Swapping residues in a minibinder for a corrinoid adenosyltransferase

The target is corrinoid adenosyltransferase from a Chloroflexota bacterium: MGLARAEAGELAAAERLPRDLAQLSDLIVRLQRGLFVVGAELASNPDAWDRLRDGTTRVDEPMLVAVEADLAALEGLIEMPREFIVPGASRLSAALELARTILRRAERRAVSLRRDGRVAGPWLVPYLNRVADLLWVMARAAEQGEQRASITARVRPE

The starting minibinder is: MSIEEAKELLEEAKEILENGDLSIENVVKVLGILVKDVDVVISLAESDESVEEYEEELDEVEELLEEKLRERRRR

Backbone model:
């Protein structure tokens, strides 16, 4: 039974206030952990590939599934009805968009590297693809969270 | 980008983690650094350069992040 896992998911949902930012922070940390694994796999010499460890120094399927789950969950949140809010630059959203742009280039280069037989496992490239999608949705969520914070500040009693 | 530049990026990530909290501002800065380091590692792999020092530095950054996450959970 996945009761402990379900409780963790329910706990994260219950802690969403001010959840847009708290949820993004947790996602960013999980992506950092994944990028350490990506780096380790890419840096490995083919002679060392038999010593790679799934989930630690080689991207594995559970990592891909987890990013896909994060993406689906966040997409549900940004699809909620919202008032039309003046578009504004968010420092957080801009940083996420920059990271996405660089990651999409890295993915294209990783595809070339895989074609040349230089990528150890089969999940690294699809993982990068999903992370880029997640970064896009995170940038939209960051814009939404920043706009909520701005509205609250304007109506705050003096 | 050279191995020295890649190590400088990882050293910057260590400084953020050592001196700051795990605020969203700080974690997004570290994320940006790690994304750049992926691109650098690909460049090093394309040029057949040794990445042993990169792996050591990456392990140090990862260990520091995990220490900070443990510290946050205890609080």
């Amino acid at each position: 039974m996945g009761l402990a896992r379900a409780e963790a998911g329910e706990l994260a949902a219950a802690e969403r206030l001010p959840r847009d930012l708290a949820q993004l922070s947790d996602l960013i940390v999980r992506l950092q952990r994944g990028l350490f694994v990506v780096g380790a796999e890419l840096a490995s010499n083919p002679d060392a590939w038999d010593r790679l460890r799934d989930g630690t120094t080689r991207v594995d399927e559970p990592m891909l599934v987890a990013v896909e789950a994060d993406l689906a969950a966040l997409e549900g949140l940004i699809e909620m009805p919202r008032e039309f809010i003046v578009p504004g630059a968010s420092r957080l959203s801009a940083a996420l968009e920059l990271a996405r742009t660089i990651l999409r280039r890295a993915e294209r280069r990783a595809v070339s590297l895989r074609r040349d037989g230089r990528v150890a496992g089969p999940w690294l490239v699809p993982y990068l693809n999903r992370v880029a999608d997640l970064l896009w949705v995170m940038a939209r969520a960051a814009e939404q969270g920043e706009q909520r914070a701005s509205i609250t500040a304007r109506v705050r009693p003096e | 980008m050279s191995i020295e530049e890649a190590k400088e990026l990882l050293e910057e990530a260590k400084e953020i983690l050592e001196n700051g909290d795990l605020s969203i501002e700080n974690v997004v800065k570290v994320l940006g650094i790690l994304v750049k380091d992926v691109d650098v590692v690909i460049s090093l792999a394309e040029s057949d350069e040794s990445v042993e020092e990169y792996e050591e530095e990456l392990d140090e950054v990862e260990e520091l992040l995990e220490e900070k996450l443990r510290e946050r959970r205890r609080r």

Every structure and every effect on binding described here is a computer prediction, not a measurement.

The first mutant changes binder glutamate 62 to tyrosine, in helix 3, where the glutamate lies against target Phe36. The modelled interaction gets much weaker. Tyrosine still touches Phe36, but binder Leu34 and Val61 lose that ring, and binder Val27 leaves target Val29. The bulkier side chain may displace its neighbors.

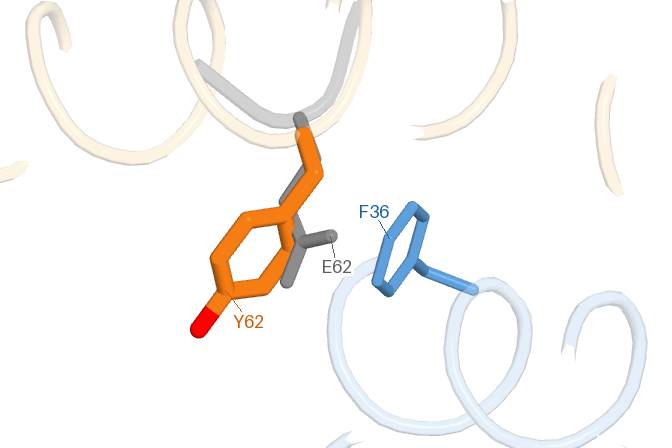
Glutamate 62 to tyrosine beside target Phe36, with the old side chain gray, the new one orange and target residues blue. Each close-up shows one of several predicted models, with close polar atoms joined by dashes; the text goes by what most predictions agree on, which may be fewer bonds.

Two swaps in binder helix 2 follow: glutamate 25 to aspartate and isoleucine 42 to valine. Glu25 forms a salt bridge with target Arg91, while Ile42 sits among target Leu42, Ala106, Arg109 and Ala110. The modelled interaction gets stronger, and this mutant becomes the parent sequence, on which further swaps are made. Asp25 has no lasting contact, and Val42 keeps all but Ala106. Binder Asp39 gains target Ile102 and Ala106, binder Leu31 gains target Leu31, and binder Glu46 loses its salt bridge to Arg109. Shorter side chains may let the helix settle closer, though neither swap can be credited alone.

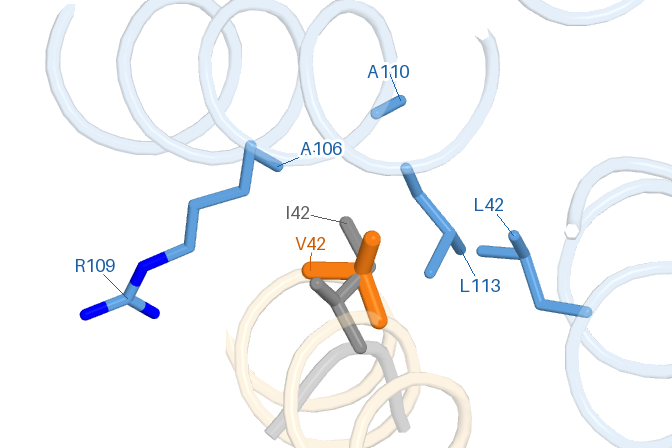
Isoleucine 42 to valine, with target Leu42, Ala106, Arg109, Ala110 and Leu113.

Binder leucine 69 to lysine alters a helix 3 residue resting on target Val29. The result is a much weaker modelled interaction. Lysine still reaches Val29, and new polar contacts form nearby, but binder Val28 loses target Ile28, Ala95 and Leu96. Leucine's branched hydrocarbon probably seats the binder better against this nonpolar spot.

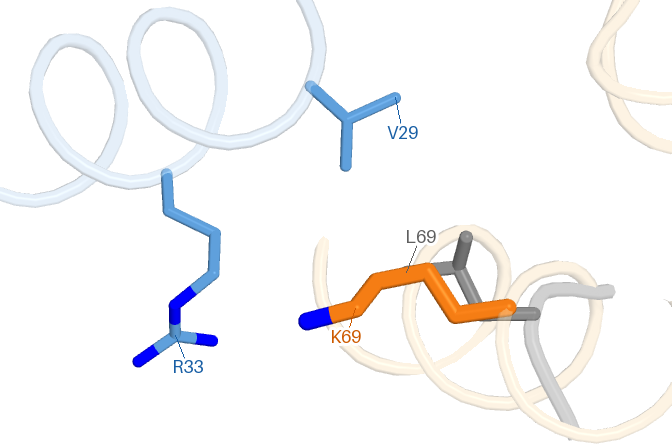
Leucine 69 to lysine, with target Val29 and Arg33.

In helix 2, binder isoleucine 24 to phenylalanine replaces a residue touching target Leu21, Leu24, Ser25 and Leu92. The modelled interaction is about unchanged, so the parent sequence stays. The ring trades Leu21 for target Ile28, while binder Val28 loses Ile28, Ala95 and Leu96. This patch seems to accept a larger hydrophobic group without rewarding it.

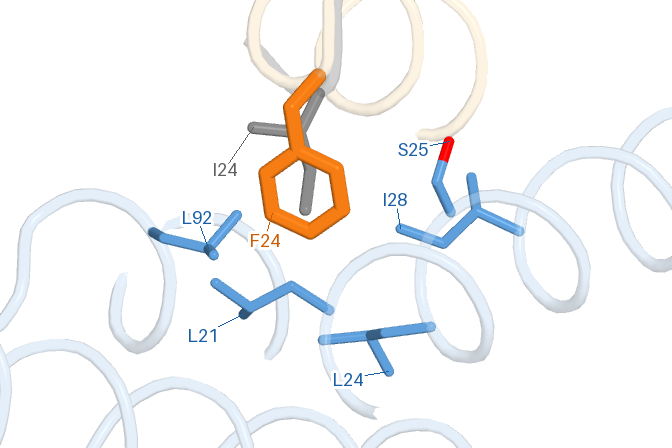
Isoleucine 24 to phenylalanine, with target Leu21, Leu24, Ser25, Ile28 and Leu92.

The next mutant pairs binder leucine 34 to glutamate with glutamate 62 to alanine. Leu34, in helix 2, covers target Gln32, Leu35 and Phe36, and Glu62 also meets Phe36. The modelled interaction weakens sharply, leaving no reliable placement for the binder. Burying a carboxylate against nonpolar residues is a likely cost, but the shortening at 62 may contribute too.

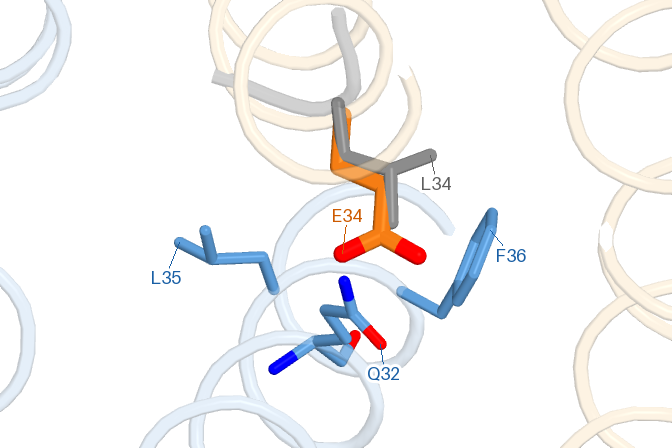
Leucine 34 to glutamate, with target Gln32, Leu35 and Phe36.

Binder leucine 31 to alanine comes with alanine 45 to asparagine, both in helix 2. Leu31 contacts target Ile28, Leu31 and Gln32; Ala45 touches target Leu113 and makes a backbone hydrogen bond with Arg118. Together they make the modelled interaction far weaker, and the binder's position becomes uncertain. Ala31 could leave a cavity, and Asn45 could push a polar group against Leu113.

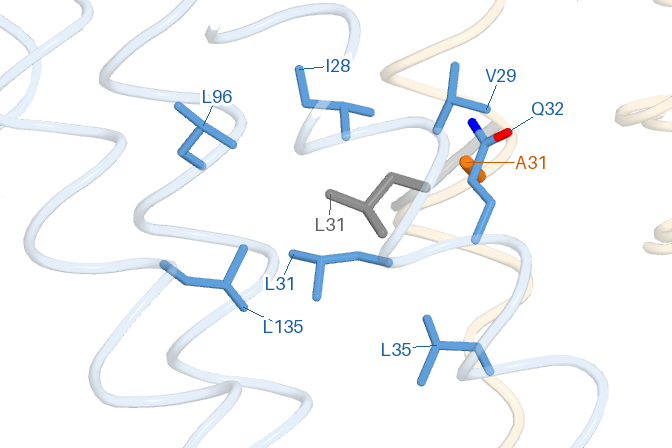
Leucine 31 to alanine, overlaid on the parent's pose, with target residues including Ile28, Leu31 and Gln32.

Helix 3 of the binder then takes valine 61 to isoleucine and arginine 72 to lysine. Val61 touches target Phe36, and Arg72 forms a salt bridge with target Asp26. The modelled interaction is much weaker. Both contacts survive, and binder Leu65 gains Phe36, yet binder Val28 loses target Ala95 and Leu96, and the two chains' Leu31 residues separate. Even conservative swaps here can apparently disturb the seating of helix 2.

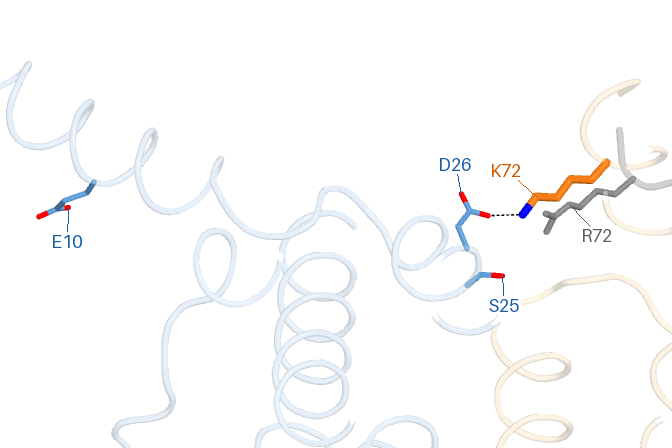
Arginine 72 to lysine, with target Glu10, Ser25 and Asp26.

Another mutant combines binder valine 28 to tyrosine and aspartate 39 to glutamine, in helix 2. Val28 nestles among target Ile28, Leu92, Ala95 and Leu96. Asp39 touches target Ile102 and Ala106, forms salt bridges with Arg105 and Arg109, and has a backbone hydrogen bond with the latter. The modelled interaction drops steeply, with no dependable pose. Tyrosine may overfill the pocket, and neutral glutamine cannot balance the arginines; either could be responsible.

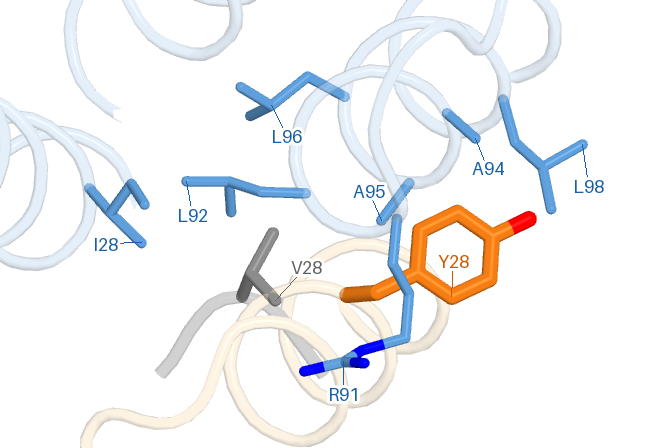
Valine 28 to tyrosine, overlaid on the parent's pose, with target residues including Ile28, Leu92, Ala95 and Leu96.

Binder glutamate 46 to methionine changes a late helix 2 residue that now touches only target Leu113. This strengthens the modelled interaction, and the mutant becomes the parent sequence. Met46 lies against both Leu113 and target Arg109. With its salt bridge already gone, glutamate was probably a poor match for the leucine, whereas flexible, nonpolar methionine can cover it and the hydrocarbon stretch of the arginine.

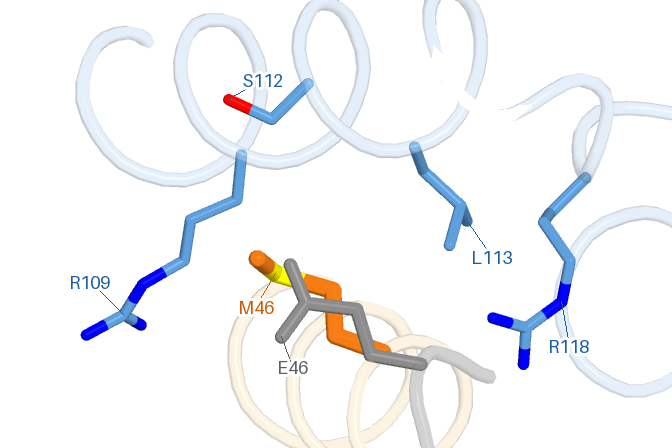
Glutamate 46 to methionine, with target Arg109, Ser112, Leu113 and Arg118.

Binder valine 35 to alanine is tried with glutamate 62 to tyrosine. Val35, midway along helix 2, fits against target Ala99, Ile102 and Leu103, while Glu62 meets target Phe36. A much weaker modelled interaction results, without a trustworthy arrangement of the chains. Alanine may underfill the pocket, but Tyr62 was already damaging alone, so alanine's share is unknown.

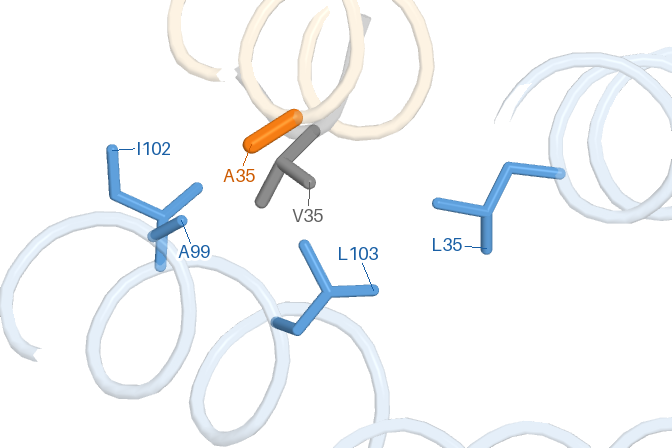
Valine 35 to alanine, with target Leu35, Ala99, Ile102 and Leu103.

Binder aspartate 59 to asparagine removes a charge from a helix 3 position with no persistent target contact. The modelled interaction stays about the same, and the swap is not kept. Asparagine also stays clear of the target, which probably explains the indifference.

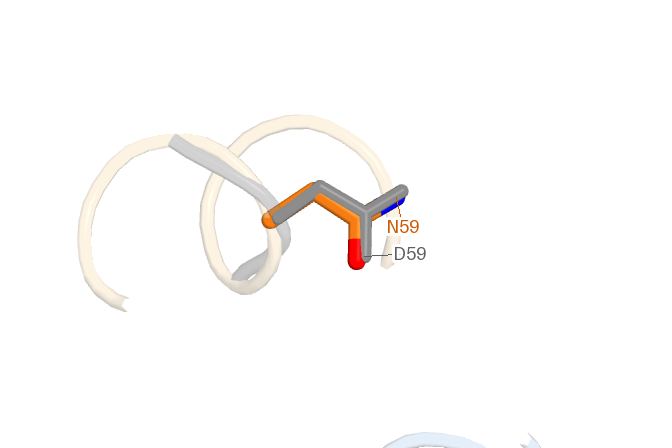
Aspartate 59 to asparagine, with no target residue near enough to draw.

Next come binder valine 30 to serine and tyrosine 54 to serine. Val30, in helix 2, leans on target Gln32, and Tyr54, in helix 3, on target Ala43. The modelled interaction becomes far weaker, and no convincing pose emerges. Both swaps remove packing surface, which could loosen the interface or the binder's own fold.

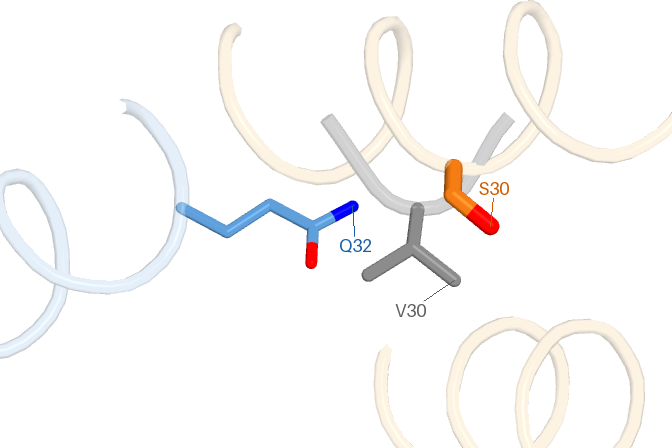
Valine 30 to serine, overlaid on the parent's pose, with target Gln32.

Binder valine 35 to leucine, on its own, revisits the pocket of target Ala99, Ile102 and Leu103. The modelled interaction weakens greatly, and the binder has no well-defined placement. Leucine is hydrophobic too, so shape is the likely issue: it is longer and branches farther from the backbone. Together with the alanine mutant, this suggests a pocket closely fitted to valine.

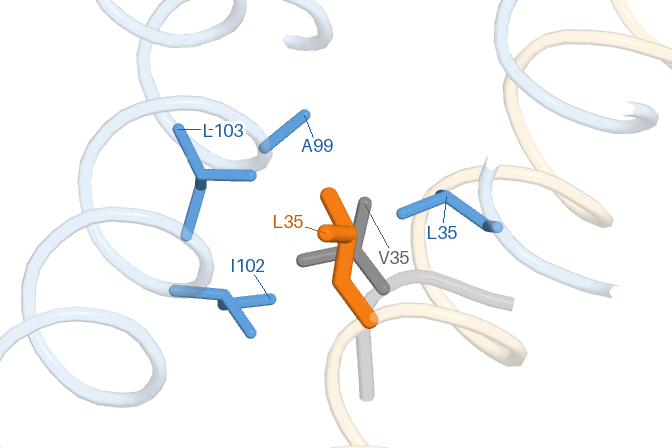
Valine 35 to leucine, with target Leu35, Ala99, Ile102 and Leu103.

Binder valine 27 to isoleucine accompanies glutamate 62 to aspartate. Val27, in helix 2, touches target Ser25, Ile28 and Val29 and has a backbone hydrogen bond with Gln32; Glu62 rests on target Phe36. The pair leaves the modelled interaction much weaker. Asp62 keeps Phe36 and adds a salt bridge with target Arg33, but Ile27 loses Val29, and binder Leu31 and Leu34 lose target Leu31 and Leu35, respectively. The new charge pair apparently cannot repay the lost packing.

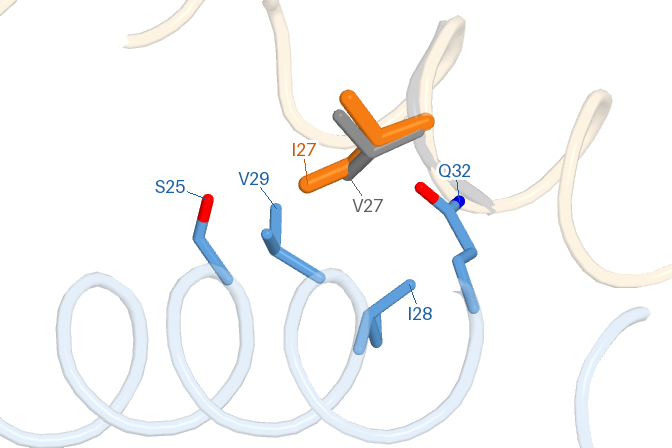
Valine 27 to isoleucine, with target Ser25, Ile28, Val29 and Gln32.

Binder valine 30 to tyrosine is combined with leucine 65 to threonine. Val30 contacts target Gln32, while Leu65, in helix 3, contacts target Val29. The modelled interaction falls a long way, and the docking becomes unreliable. Position 30 may need a medium-sized side chain, and threonine covers less nonpolar surface than leucine, but neither swap is tested alone.

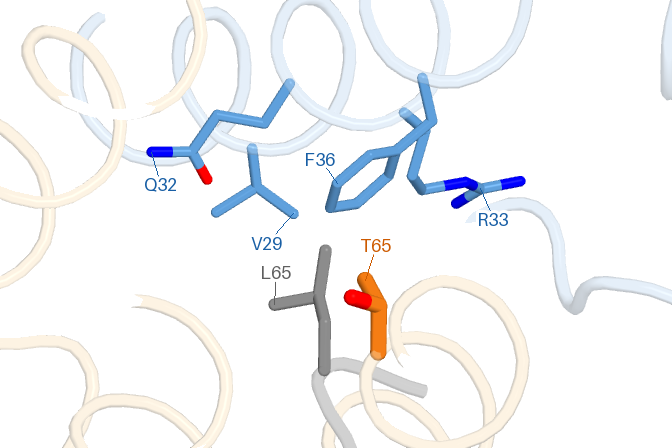
Leucine 65 to threonine, with target Val29, Gln32, Arg33 and Phe36.

The binder next carries glutamate 62 to tyrosine and arginine 75 to lysine. Glu62 adjoins target Phe36; Arg75, at the chain's end, has no regular target partner. The modelled interaction comes out far weaker. Tyr62 keeps Phe36, and Lys75 stays free. Binder Asp25 gains a salt bridge with target Arg91, but binder Val28 and Leu31 lose hydrophobic contacts. Given its earlier effect alone, tyrosine is the likelier cause.

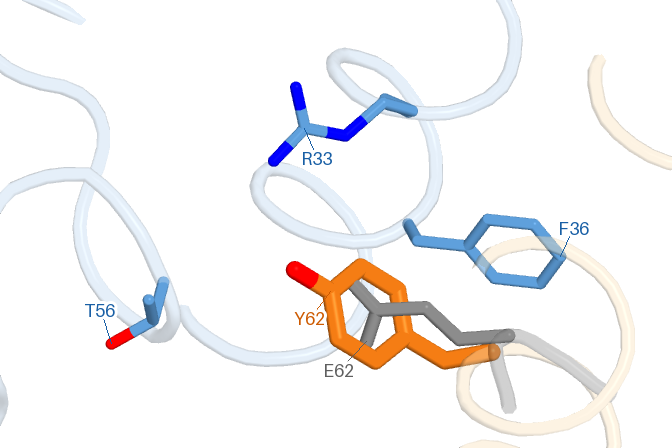
Glutamate 62 to tyrosine, with target Arg33, Phe36 and Thr56.

Late in binder helix 3, leucine 69 to glycine joins arginine 73 to lysine. Leu69 covers target Val29, and Arg73 sits near the like-charged target Arg33. The modelled interaction gets much weaker. Neither new residue holds a target contact, and binder Ile24 and Val28 lose some packing. Any relief from charge repulsion is probably outweighed by losing leucine, particularly as glycine tends to destabilize helices.

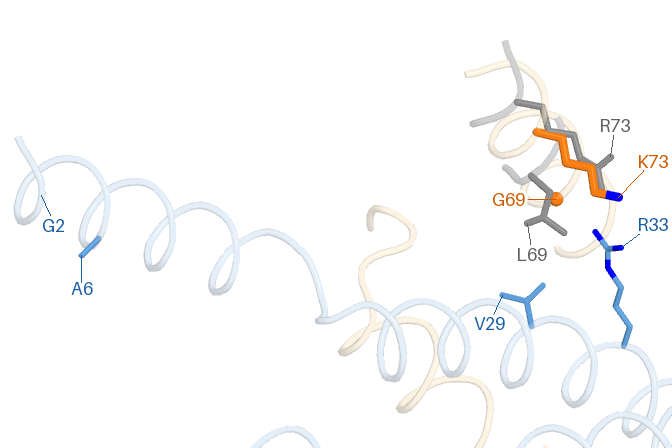
Leucine 69 to glycine and arginine 73 to lysine, with target Gly2, Ala6, Val29 and Arg33.

Binder glutamate 55 to leucine and leucine 58 to tryptophan also fall in helix 3. Glu55 only grazes target Ala40, while Leu58 lies across target Phe36, Gly39 and Ala40. This makes the modelled interaction weaker. Leu55 reaches target Ala43, and Trp58 hydrogen bonds to the Phe36 backbone but loses Ala40. Farther off, binder Ile24 loses target Leu21, and binder Val28 loses target Ile28 and Leu96. Added bulk on this shallow surface may tilt the binder.

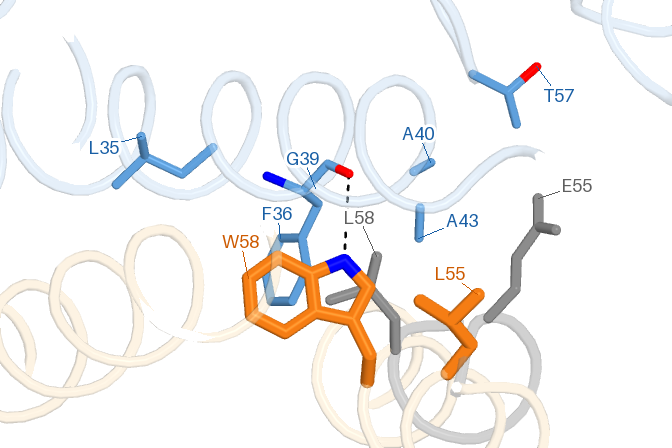
Leucine 58 to tryptophan and glutamate 55 to leucine, with target residues including Phe36, Gly39, Ala40 and Ala43.

Binder glutamate 62 to tyrosine is now made alone in the Met46 parent sequence, where Glu62 still touches target Phe36. The modelled interaction is far weaker. Tyrosine keeps that contact and no others change, so the contacts do not explain the loss, and crowding remains only a guess.

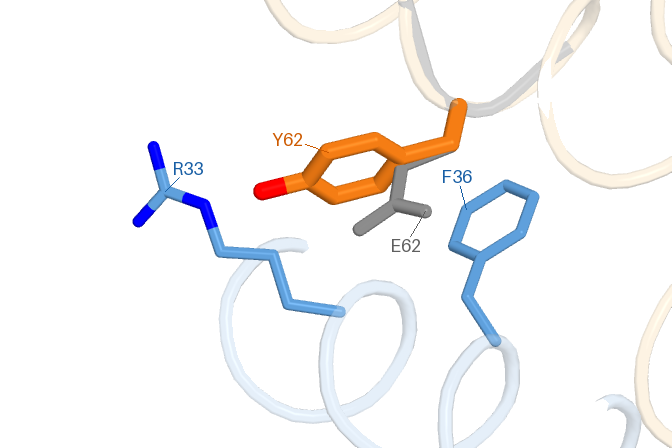
Glutamate 62 to tyrosine, with target Arg33 and Phe36.

The best design carries Asp25, Val42 and Met46, and its modelled interaction is much stronger than the starting binder's, with a confidently predicted interface: MSIEEAKELLEEAKEILENGDLSIDNVVKVLGILVKDVDVVVSLAMSDESVEEYEEELDEVEELLEEKLRERRRR

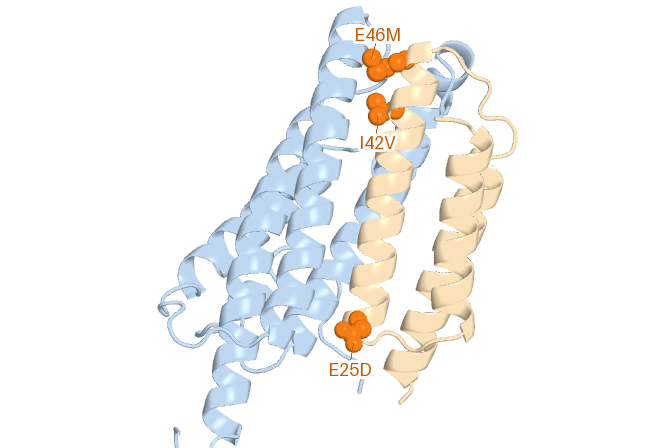
The final complex, with the target pale blue, the binder pale orange and side chains that differ from the start as orange spheres.

The predictions favor closely fitted nonpolar side chains along binder helix 2. Ile24, Val27, Val28, Leu31 and Leu34 cover the target surface around Ile28, Gln32 and Leu92, with room for phenylalanine at 24. Position 35 prefers valine against target Ala99, Ile102 and Leu103. Farther along, compact Val42 fits beside target Leu42 and Ala110, and methionine suits target Leu113 and Arg109 better than glutamate does at 46.

In helix 3, the predictions favor leucine at 69 against target Val29 and glutamate at 62 beside target Phe36, with Leu58, Val61 and Leu65 completing the packing. Binder Asp39 pairs with target Arg105 and Arg109, binder Asp48 with target Arg118, binder Glu66 with target Arg33, and binder Arg72 with target Asp26, although none of these salt bridges is tested in isolation.

The clearest swaps to avoid are tyrosine at 62, leucine at 35 and lysine at 69. The paired swaps also caution against shrinking, enlarging or charging the packed residues, and against trading hydrophobic fit for an extra polar contact.